Side-Chain Substitutions in a Minibinder Directed at an RNase H Type-1 Domain

A protein surface built largely from small side chains offers a binder little to grip, and when charged residues border it, any gain from burying nonpolar atoms must be weighed against the cost of stripping water from those charges. A mostly helical site on an RNase H type-1 domain-containing protein from Sphingomonadales posed this problem. The structures and effects reported here are predictions from a structural model, plausible but not verified by experiment.

Target sequence: MKLWFDGGARPNPGPIETAVVLRGVADIRRGPGDGTNEQAEWLALLHALEIATAQGLSDIILIGDSLSVIRQAGGRQPSDSRYIDRFRALAGGFDRVRLRHVGRSHNLAGGALERARWGR

Starting 93-residue minibinder: QRLSSRERREARSEERYAVIFAINAVVKALVRRLRRRAHDSGGSEEAKEMIRALRRRQREAVAPLIRSDDERRVQSAAAAFLRVLIRVLLSLR

Predicted starting complex, target first:
Amino acid sequence: MKLWFDGGARPNPGPIETAVVLRGVADIRRGPGDGTNEQAEWLALLHALEIATAQGLSDIILIGDSLSVIRQAGGRQPSDSRYIDRFRALAGGFDRVRLRHVGRSHNLAGGALERARWGR
Amino acid sequence: QRLSSRERREARSEERYAVIFAINAVVKALVRRLRRRAHDSGGSEEAKEMIRALRRRQREAVAPLIRSDDERRVQSAAAAFLRVLIRVLLSLR
């Protein structure tokens, strides 16, 4: 099952927003508070795992456009992010978690996040 | 010493993620044992049903730990998971 995630802070740093798309349905979150774009991407990844857990999914593909976060979460790059332990805890509840990088124009969650900003 | 509201929320969050990690680790080990028993006995349908039940209770136990501010709901979900855990362990005897 594919879950698309994107996070950002506009301005950067500034208010955090995150989006997850599952089966074409977007879920948008604002907060917690302010942060950087990288923090927002980590929070978006955790947001996707929360949705996947609540939906009872067991084999997931997490798709995003932050190469740094994806490499860190996937273990291809060391991480000193305060979110890595939370990612590992949540990911351990799945039979399989795969991470996939796509370009920004191909990230469905990025489009959903921009639409939410215009509709606020 | 008295913790701030922020420090209390952060401490609770860390405790909850430690519990999530433990739940997920135990379920992973039990699923491996159930699969091994099914392989050894040639009976896979009972193991599949038990694995599905265990995974369902695992998810029901984890979700409140992530999202709920209600400690009674968190404790109730943990208790329900523990009951299923004990049932699975007894079946593996």

In the starting model, the binder's first helix placed Tyr17, Ile20 and Phe21 against a target patch formed by Arg86, Ala89 and Leu90. Binder Ser13 hydrogen-bonded to target Arg86, and binder Asn24 to the backbone of target Ala89. From the second helix, Arg55 formed a salt bridge with target Asp95, Arg59 lay against target Gly56, and Ile66 met target Glu50 and Leu90. Each mutant was made from, and compared with, the best binder so far, termed the parent.

In the computational screen, Arg16→Gln was predicted to weaken binding. This first-helix arginine had no persistent contact with the target, yet the mutant could not be placed with confidence. The contacts offered no explanation.

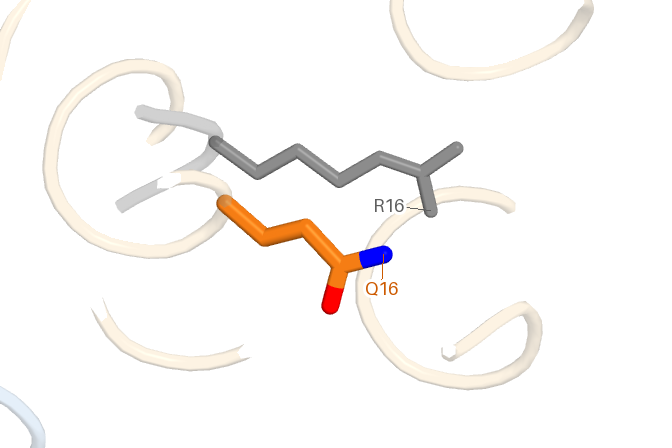
Arg16→Gln, with no target residue near enough to draw; throughout the close-ups, the old side chain is gray, the new one orange and target residues blue. The close-ups each come from a single predicted structure, whose polar contacts are dashed; the description keeps to bonds found in a majority of the models.

Introducing Tyr17→Leu decreased the predicted affinity. The tyrosine had rested on target Arg86 and Leu90, whereas the mutant had no reliable pose. A purely aliphatic side chain may have been a poor neighbor for the charged arginine.

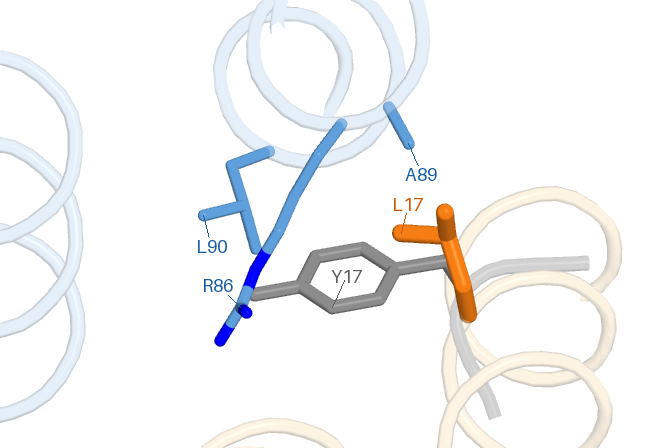
Tyr17→Leu beside target Arg86, Ala89 and Leu90.

Next to the parent, the Phe21→Ala mutant was predicted to bind about equally well. Alanine retained the contact with target Ala89, suggesting that the aromatic ring contributed little. The parent was kept.

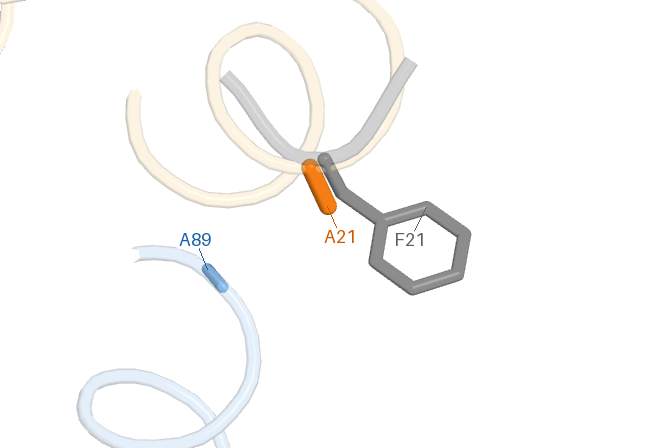
Phe21→Ala beside target Ala89.

Phe21→Val merited attention because it impaired predicted binding. The model no longer settled on an arrangement of the two chains. Since both a larger and a smaller residue served against target Ala89, the difficulty was probably valine's β-branching, which suits helices poorly.

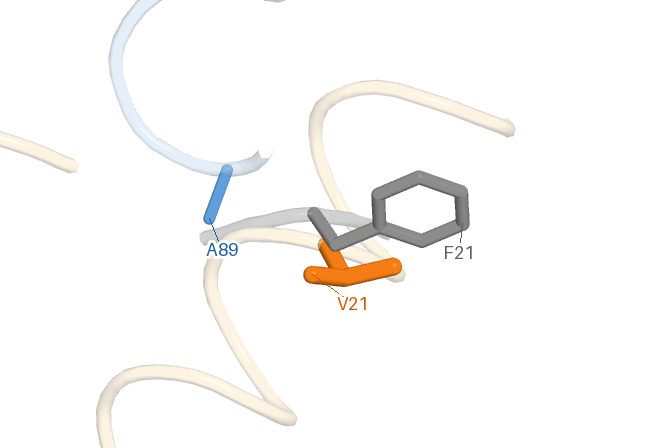
Phe21→Val beside target Ala89.

The Arg67→Lys mutant was expected to bind more weakly than the parent. This loop arginine lay near the like charge of target Arg29, and lysine kept that charge but gave no dependable pose. Charge alone evidently did not account for the arginine's role.

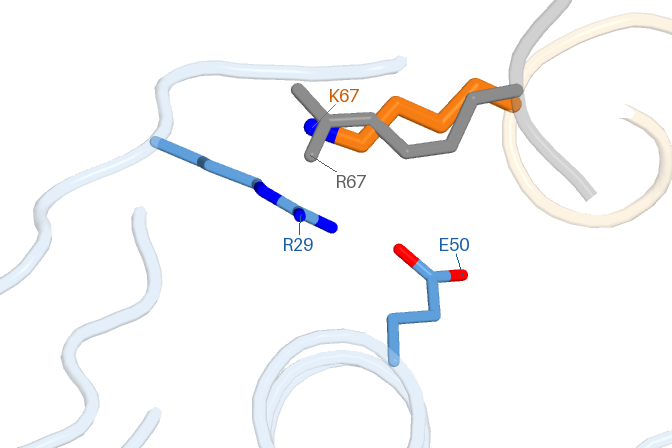
Arg67→Lys with target Arg29 and Glu50.

In the screen, Ala63→Leu was predicted to strengthen binding greatly. Alanine, in the second helix, had made no lasting contact, whereas leucine reached target Ala54, and binder Arg59 gained contact with target Thr53. The longer nonpolar side chain probably filled space left open above the small target residue. This mutant became the parent.

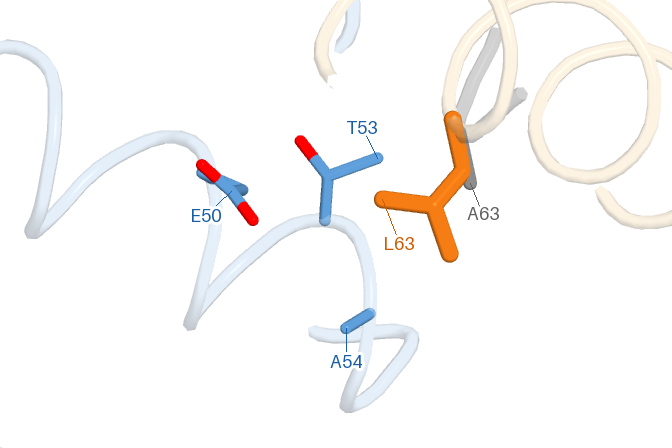
Ala63→Leu with target Glu50, Thr53 and Ala54.

Introducing Tyr17→Ile together with Ile66→Val lowered the computed affinity. Position 17 kept target Arg86 but lost Ala89 and Leu90, while position 66 kept target Glu50 and Leu90 but lost Thr53. New contacts from binder Phe21 to target Arg88 and binder Leu63 to target Thr53 apparently did not compensate. Both side chains had shrunk, and their effects could not be separated.

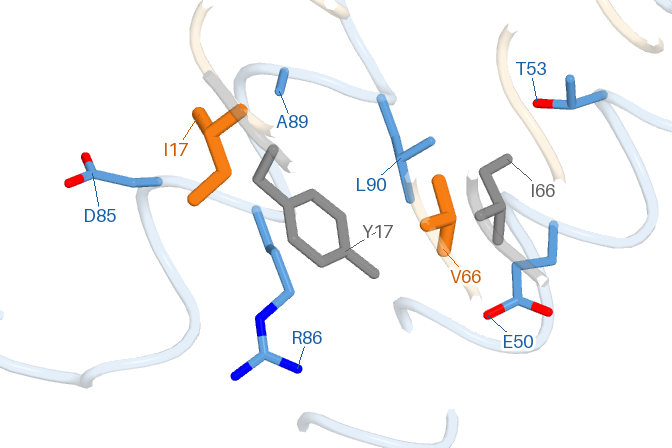
Tyr17→Ile and Ile66→Val with target Glu50, Thr53, Asp85, Arg86, Ala89 and Leu90.

Relative to the parent, the mutant combining Leu63→Tyr and Ile66→Phe was predicted to bind far worse. The original pair had covered target Glu50, Thr53, Ala54 and Leu90, and no credible complex emerged without them. Two rings on neighboring helical turns may have crowded the interface, although either could have been responsible.

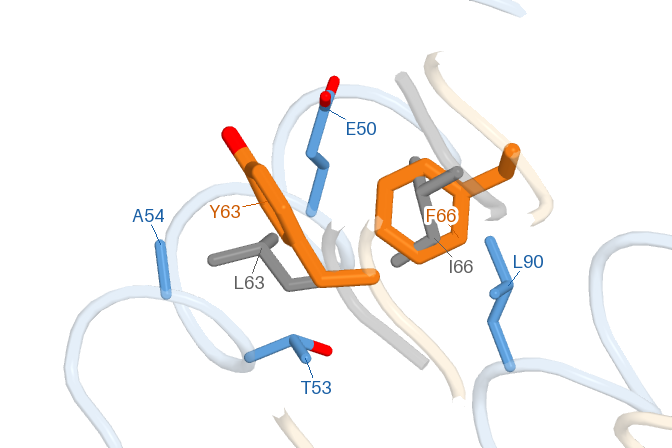
Leu63→Tyr and Ile66→Phe with target Glu50, Thr53, Ala54 and Leu90.

Arg67→Phe was of interest because it reduced modelled binding. In this parent, the arginine formed a salt bridge with target Glu50. Phenylalanine only grazed target Arg29, Glu50 and Ala54, although binder Leu63 gained target Thr53. Taken with the lysine result, this suggested a need for arginine's reach and guanidinium group.

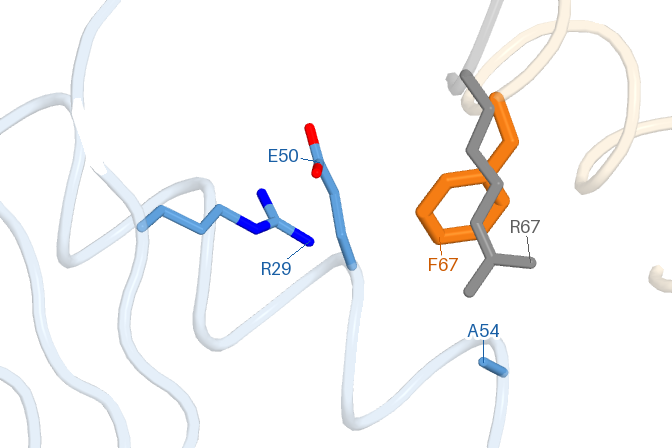
Arg67→Phe with target Arg29, Glu50 and Ala54.

The Tyr17→Arg mutant was expected to show much weaker binding than the parent. Tyrosine had spanned target Arg86, Ala89 and Leu90, and its replacement left the pose uncertain. Repulsion from target Arg86 was a plausible cause.

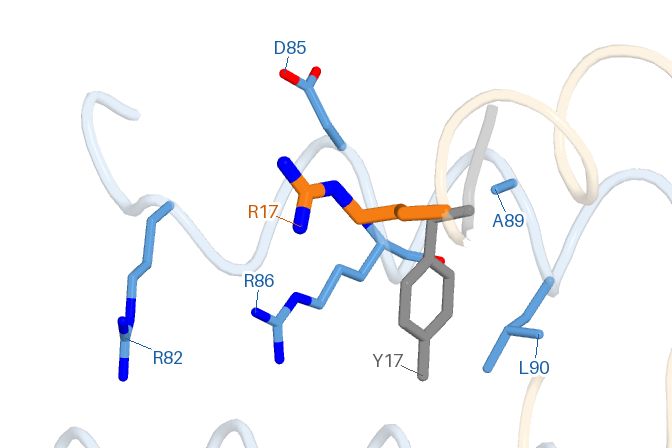
Tyr17→Arg, laid onto the parent's pose, with target Arg82, Asp85, Arg86, Ala89 and Leu90.

The screen predicted that Gln58→Trp would weaken binding. This second-helix glutamine had only brushed target Gly93, whereas tryptophan lay against both Gly93 and Thr53, and binder Leu63 also reached Thr53. However, binder Ser13 lost its hydrogen bond to target Arg86, and binder Asn24 lost contact with target Gly93. The indole seemed to gain local packing at the expense of the first helix.

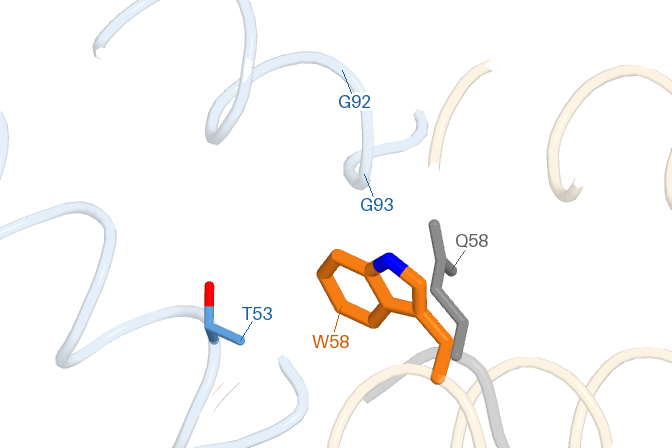
Gln58→Trp with target Thr53, Gly92 and Gly93.

Introducing Glu45→Ala increased the predicted affinity. Neither residue made a persistent target contact, so the interface did not explain the gain. Alanine's helical preference or the removal of a negative charge may have acted indirectly. The substitution was carried forward alongside Leu63.

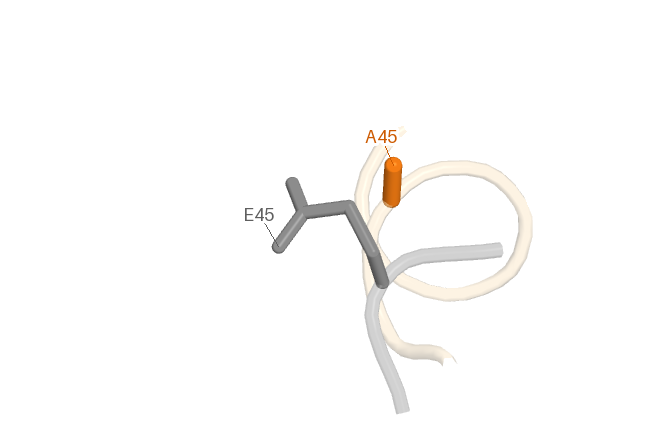
Glu45→Ala, with no target residue near enough to draw.

Compared with this parent, the Tyr17→Asn mutant bound about equally well in the model. Asparagine gave up contact with target Leu90 but stayed against target Arg86 and hydrogen-bonded to it. Given the leucine and arginine results, the position appeared to prefer an uncharged side chain with a polar group. The parent was unchanged.

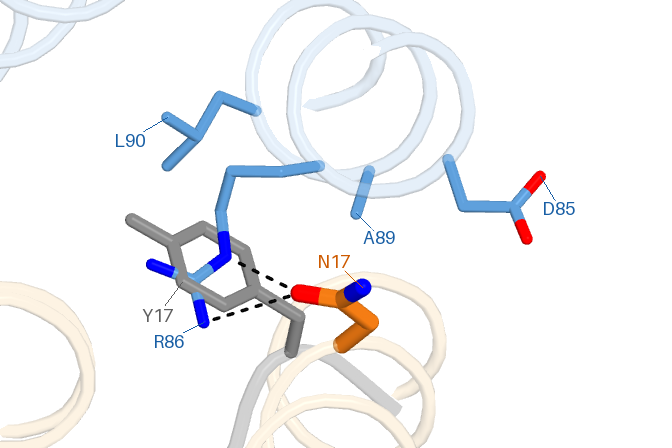
Tyr17→Asn with target Asp85, Arg86, Ala89 and Leu90.

Ile20→Leu deserved notice because it severely impaired predicted binding. Both isomers packed against target Ala89 and Leu90, so the identity of the partners did not explain the loss. The fit may have depended on exactly where the side chain branched.

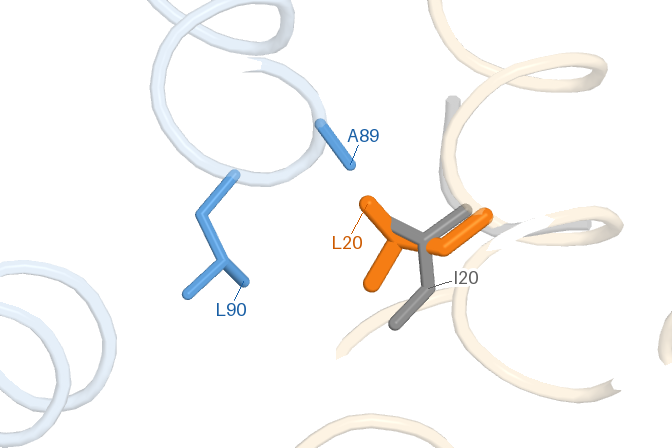
Ile20→Leu with target Ala89 and Leu90.

The Ile66→Met mutant was expected to bind less strongly than the parent. Methionine preserved the contacts with target Glu50 and Leu90 and added Thr53, so the loss did not arise from a missing partner. Its flexible chain may have been more costly to hold in place than the compact isoleucine.

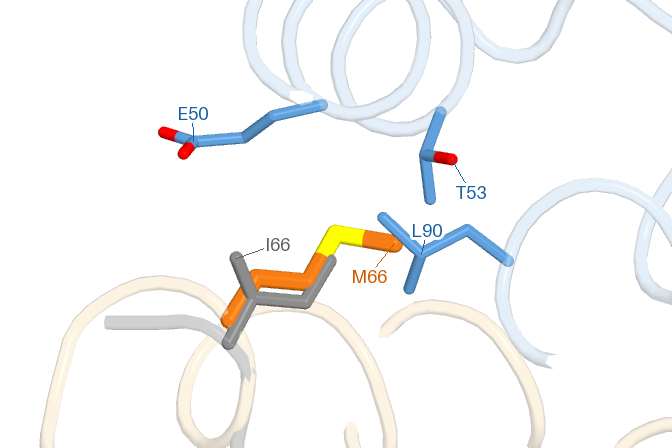
Ile66→Met with target Glu50, Thr53 and Leu90.

In the screen, Val62→His combined with Leu63→Tyr was predicted to weaken binding sharply. Valine had scarcely reached target Thr53, while leucine had covered Thr53 and Ala54, and the mutant could not be positioned reliably. Both mutants containing Tyr63 had now fared very poorly, which cast suspicion on that ring, but it was never tested alone.

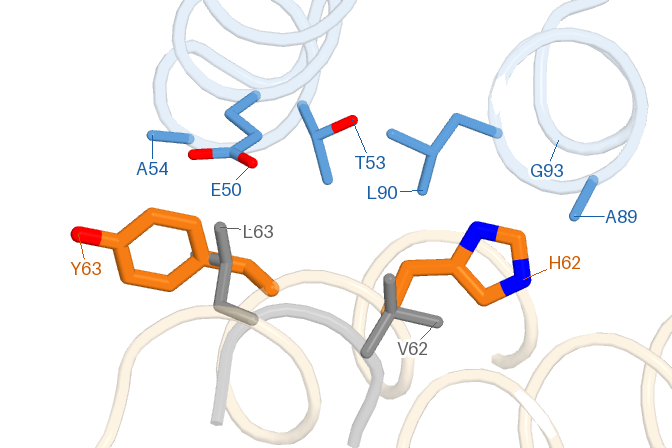
Val62→His and Leu63→Tyr with target Glu50, Thr53, Ala54, Ala89, Leu90 and Gly93.

Introducing Arg55→Ile greatly decreased the computed affinity. Isoleucine could not replace the salt bridge to target Asp95, and no well-defined complex was obtained. That charge pair probably anchored the second helix to the target loop.

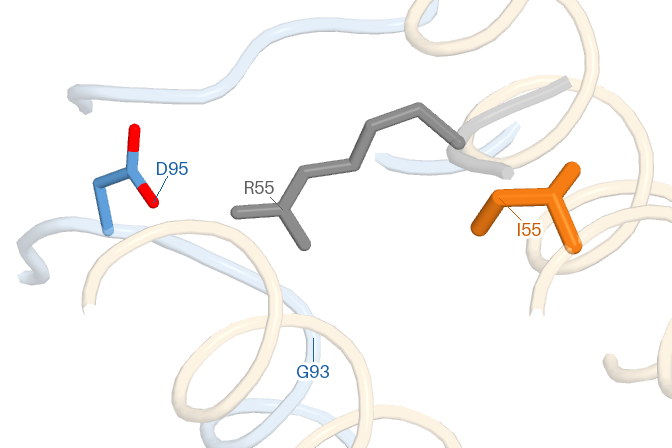
Arg55→Ile, laid onto the parent's pose, with target Gly93 and Asp95.

Next to the parent, the Gln58→Ile mutant was predicted to bind far worse. The pose became uncertain, which glutamine's marginal contact with target Gly93 did little to explain. As tryptophan had also been unfavorable, a flexible polar residue may have been the better match for the loop near this position.

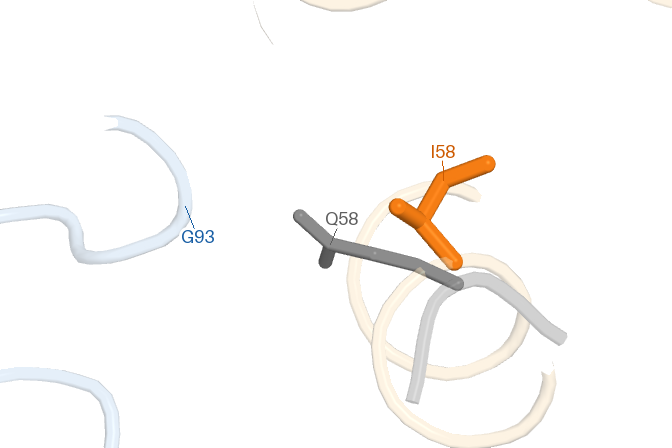
Gln58→Ile beside target Gly93.

The pairing of Tyr17→Asn with Arg57→Ile merited attention because it improved predicted binding. Asn17 rested on target Arg86, without tyrosine's contact to Leu90 or the hydrogen bond seen earlier, and position 57 in the second helix had no stable target contact before or after. Elsewhere, binder Lys28 gained a hydrogen bond to the backbone of target Gly92, and binder Arg16 settled against target Arg86 despite their like charges. Because Asn17 alone had been neutral in the same parent, the gain appeared to require Ile57, acting indirectly and perhaps in concert with Asn17. Both substitutions were retained.

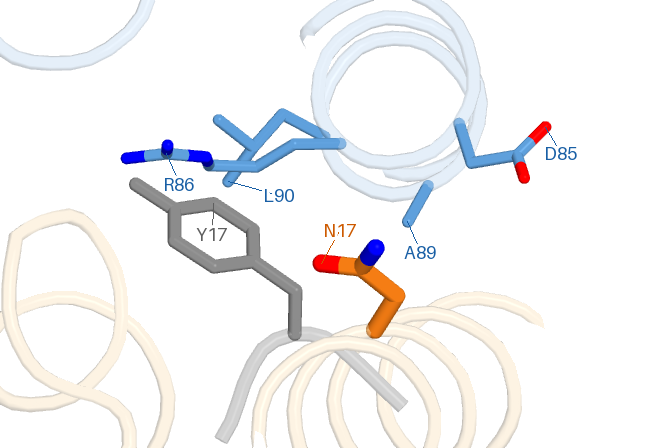
Tyr17→Asn with target Asp85, Arg86, Ala89 and Leu90.

This mutant was the best design overall, carrying Tyr17→Asn, Glu45→Ala, Arg57→Ile and Ala63→Leu. Its interface was modelled with confidence, and it was predicted to bind far better than the starting design.

Final sequence: QRLSSRERREARSEERNAVIFAINAVVKALVRRLRRRAHDSGGSAEAKEMIRALRRIQREAVLPLIRSDDERRVQSAAAAFLRVLIRVLLSLR

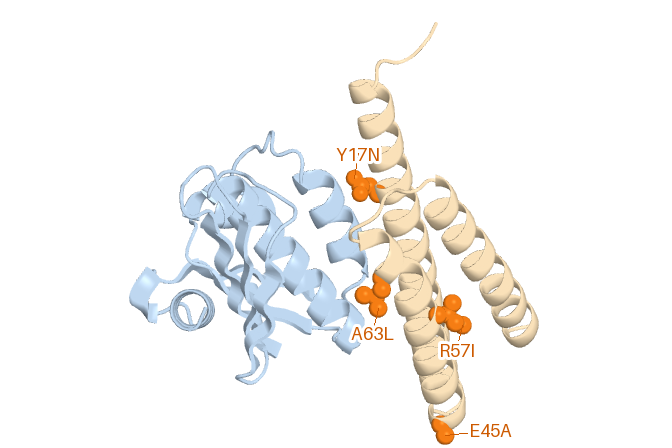
The final complex, with the target pale blue, the binder pale orange and side chains that differ from the start shown as orange spheres.

Taken together, the predictions favored closely fitted aliphatic side chains at the center of the site: binder Ile20 on target Ala89 and Leu90, Leu63 on target Thr53 and Ala54, and Ile66 on target Glu50 and Leu90. Around this core they favored arginines at binder positions 55 and 67, paired with target Asp95 and Glu50. The final model added a salt bridge from binder Arg35 to target Asp95 and backbone hydrogen bonds from binder Asn24 and Lys28 to target Ala89, Gly92 and Phe94, although these binder positions were never varied. Binder position 17 accepted tyrosine or asparagine beside target Arg86, position 21 accepted phenylalanine or alanine, and Arg16 and Gln58 were best left in place.

The predictions disfavored a positive or purely aliphatic residue at binder position 17, valine at 21, large or branched nonpolar residues at 58 and, less certainly, aromatic rings around 62, 63 and 66. Even conservative replacements of Ile20, Ile66 and Arg67 were unfavorable, so the modelled site appeared to select for side-chain shape as much as for chemical class.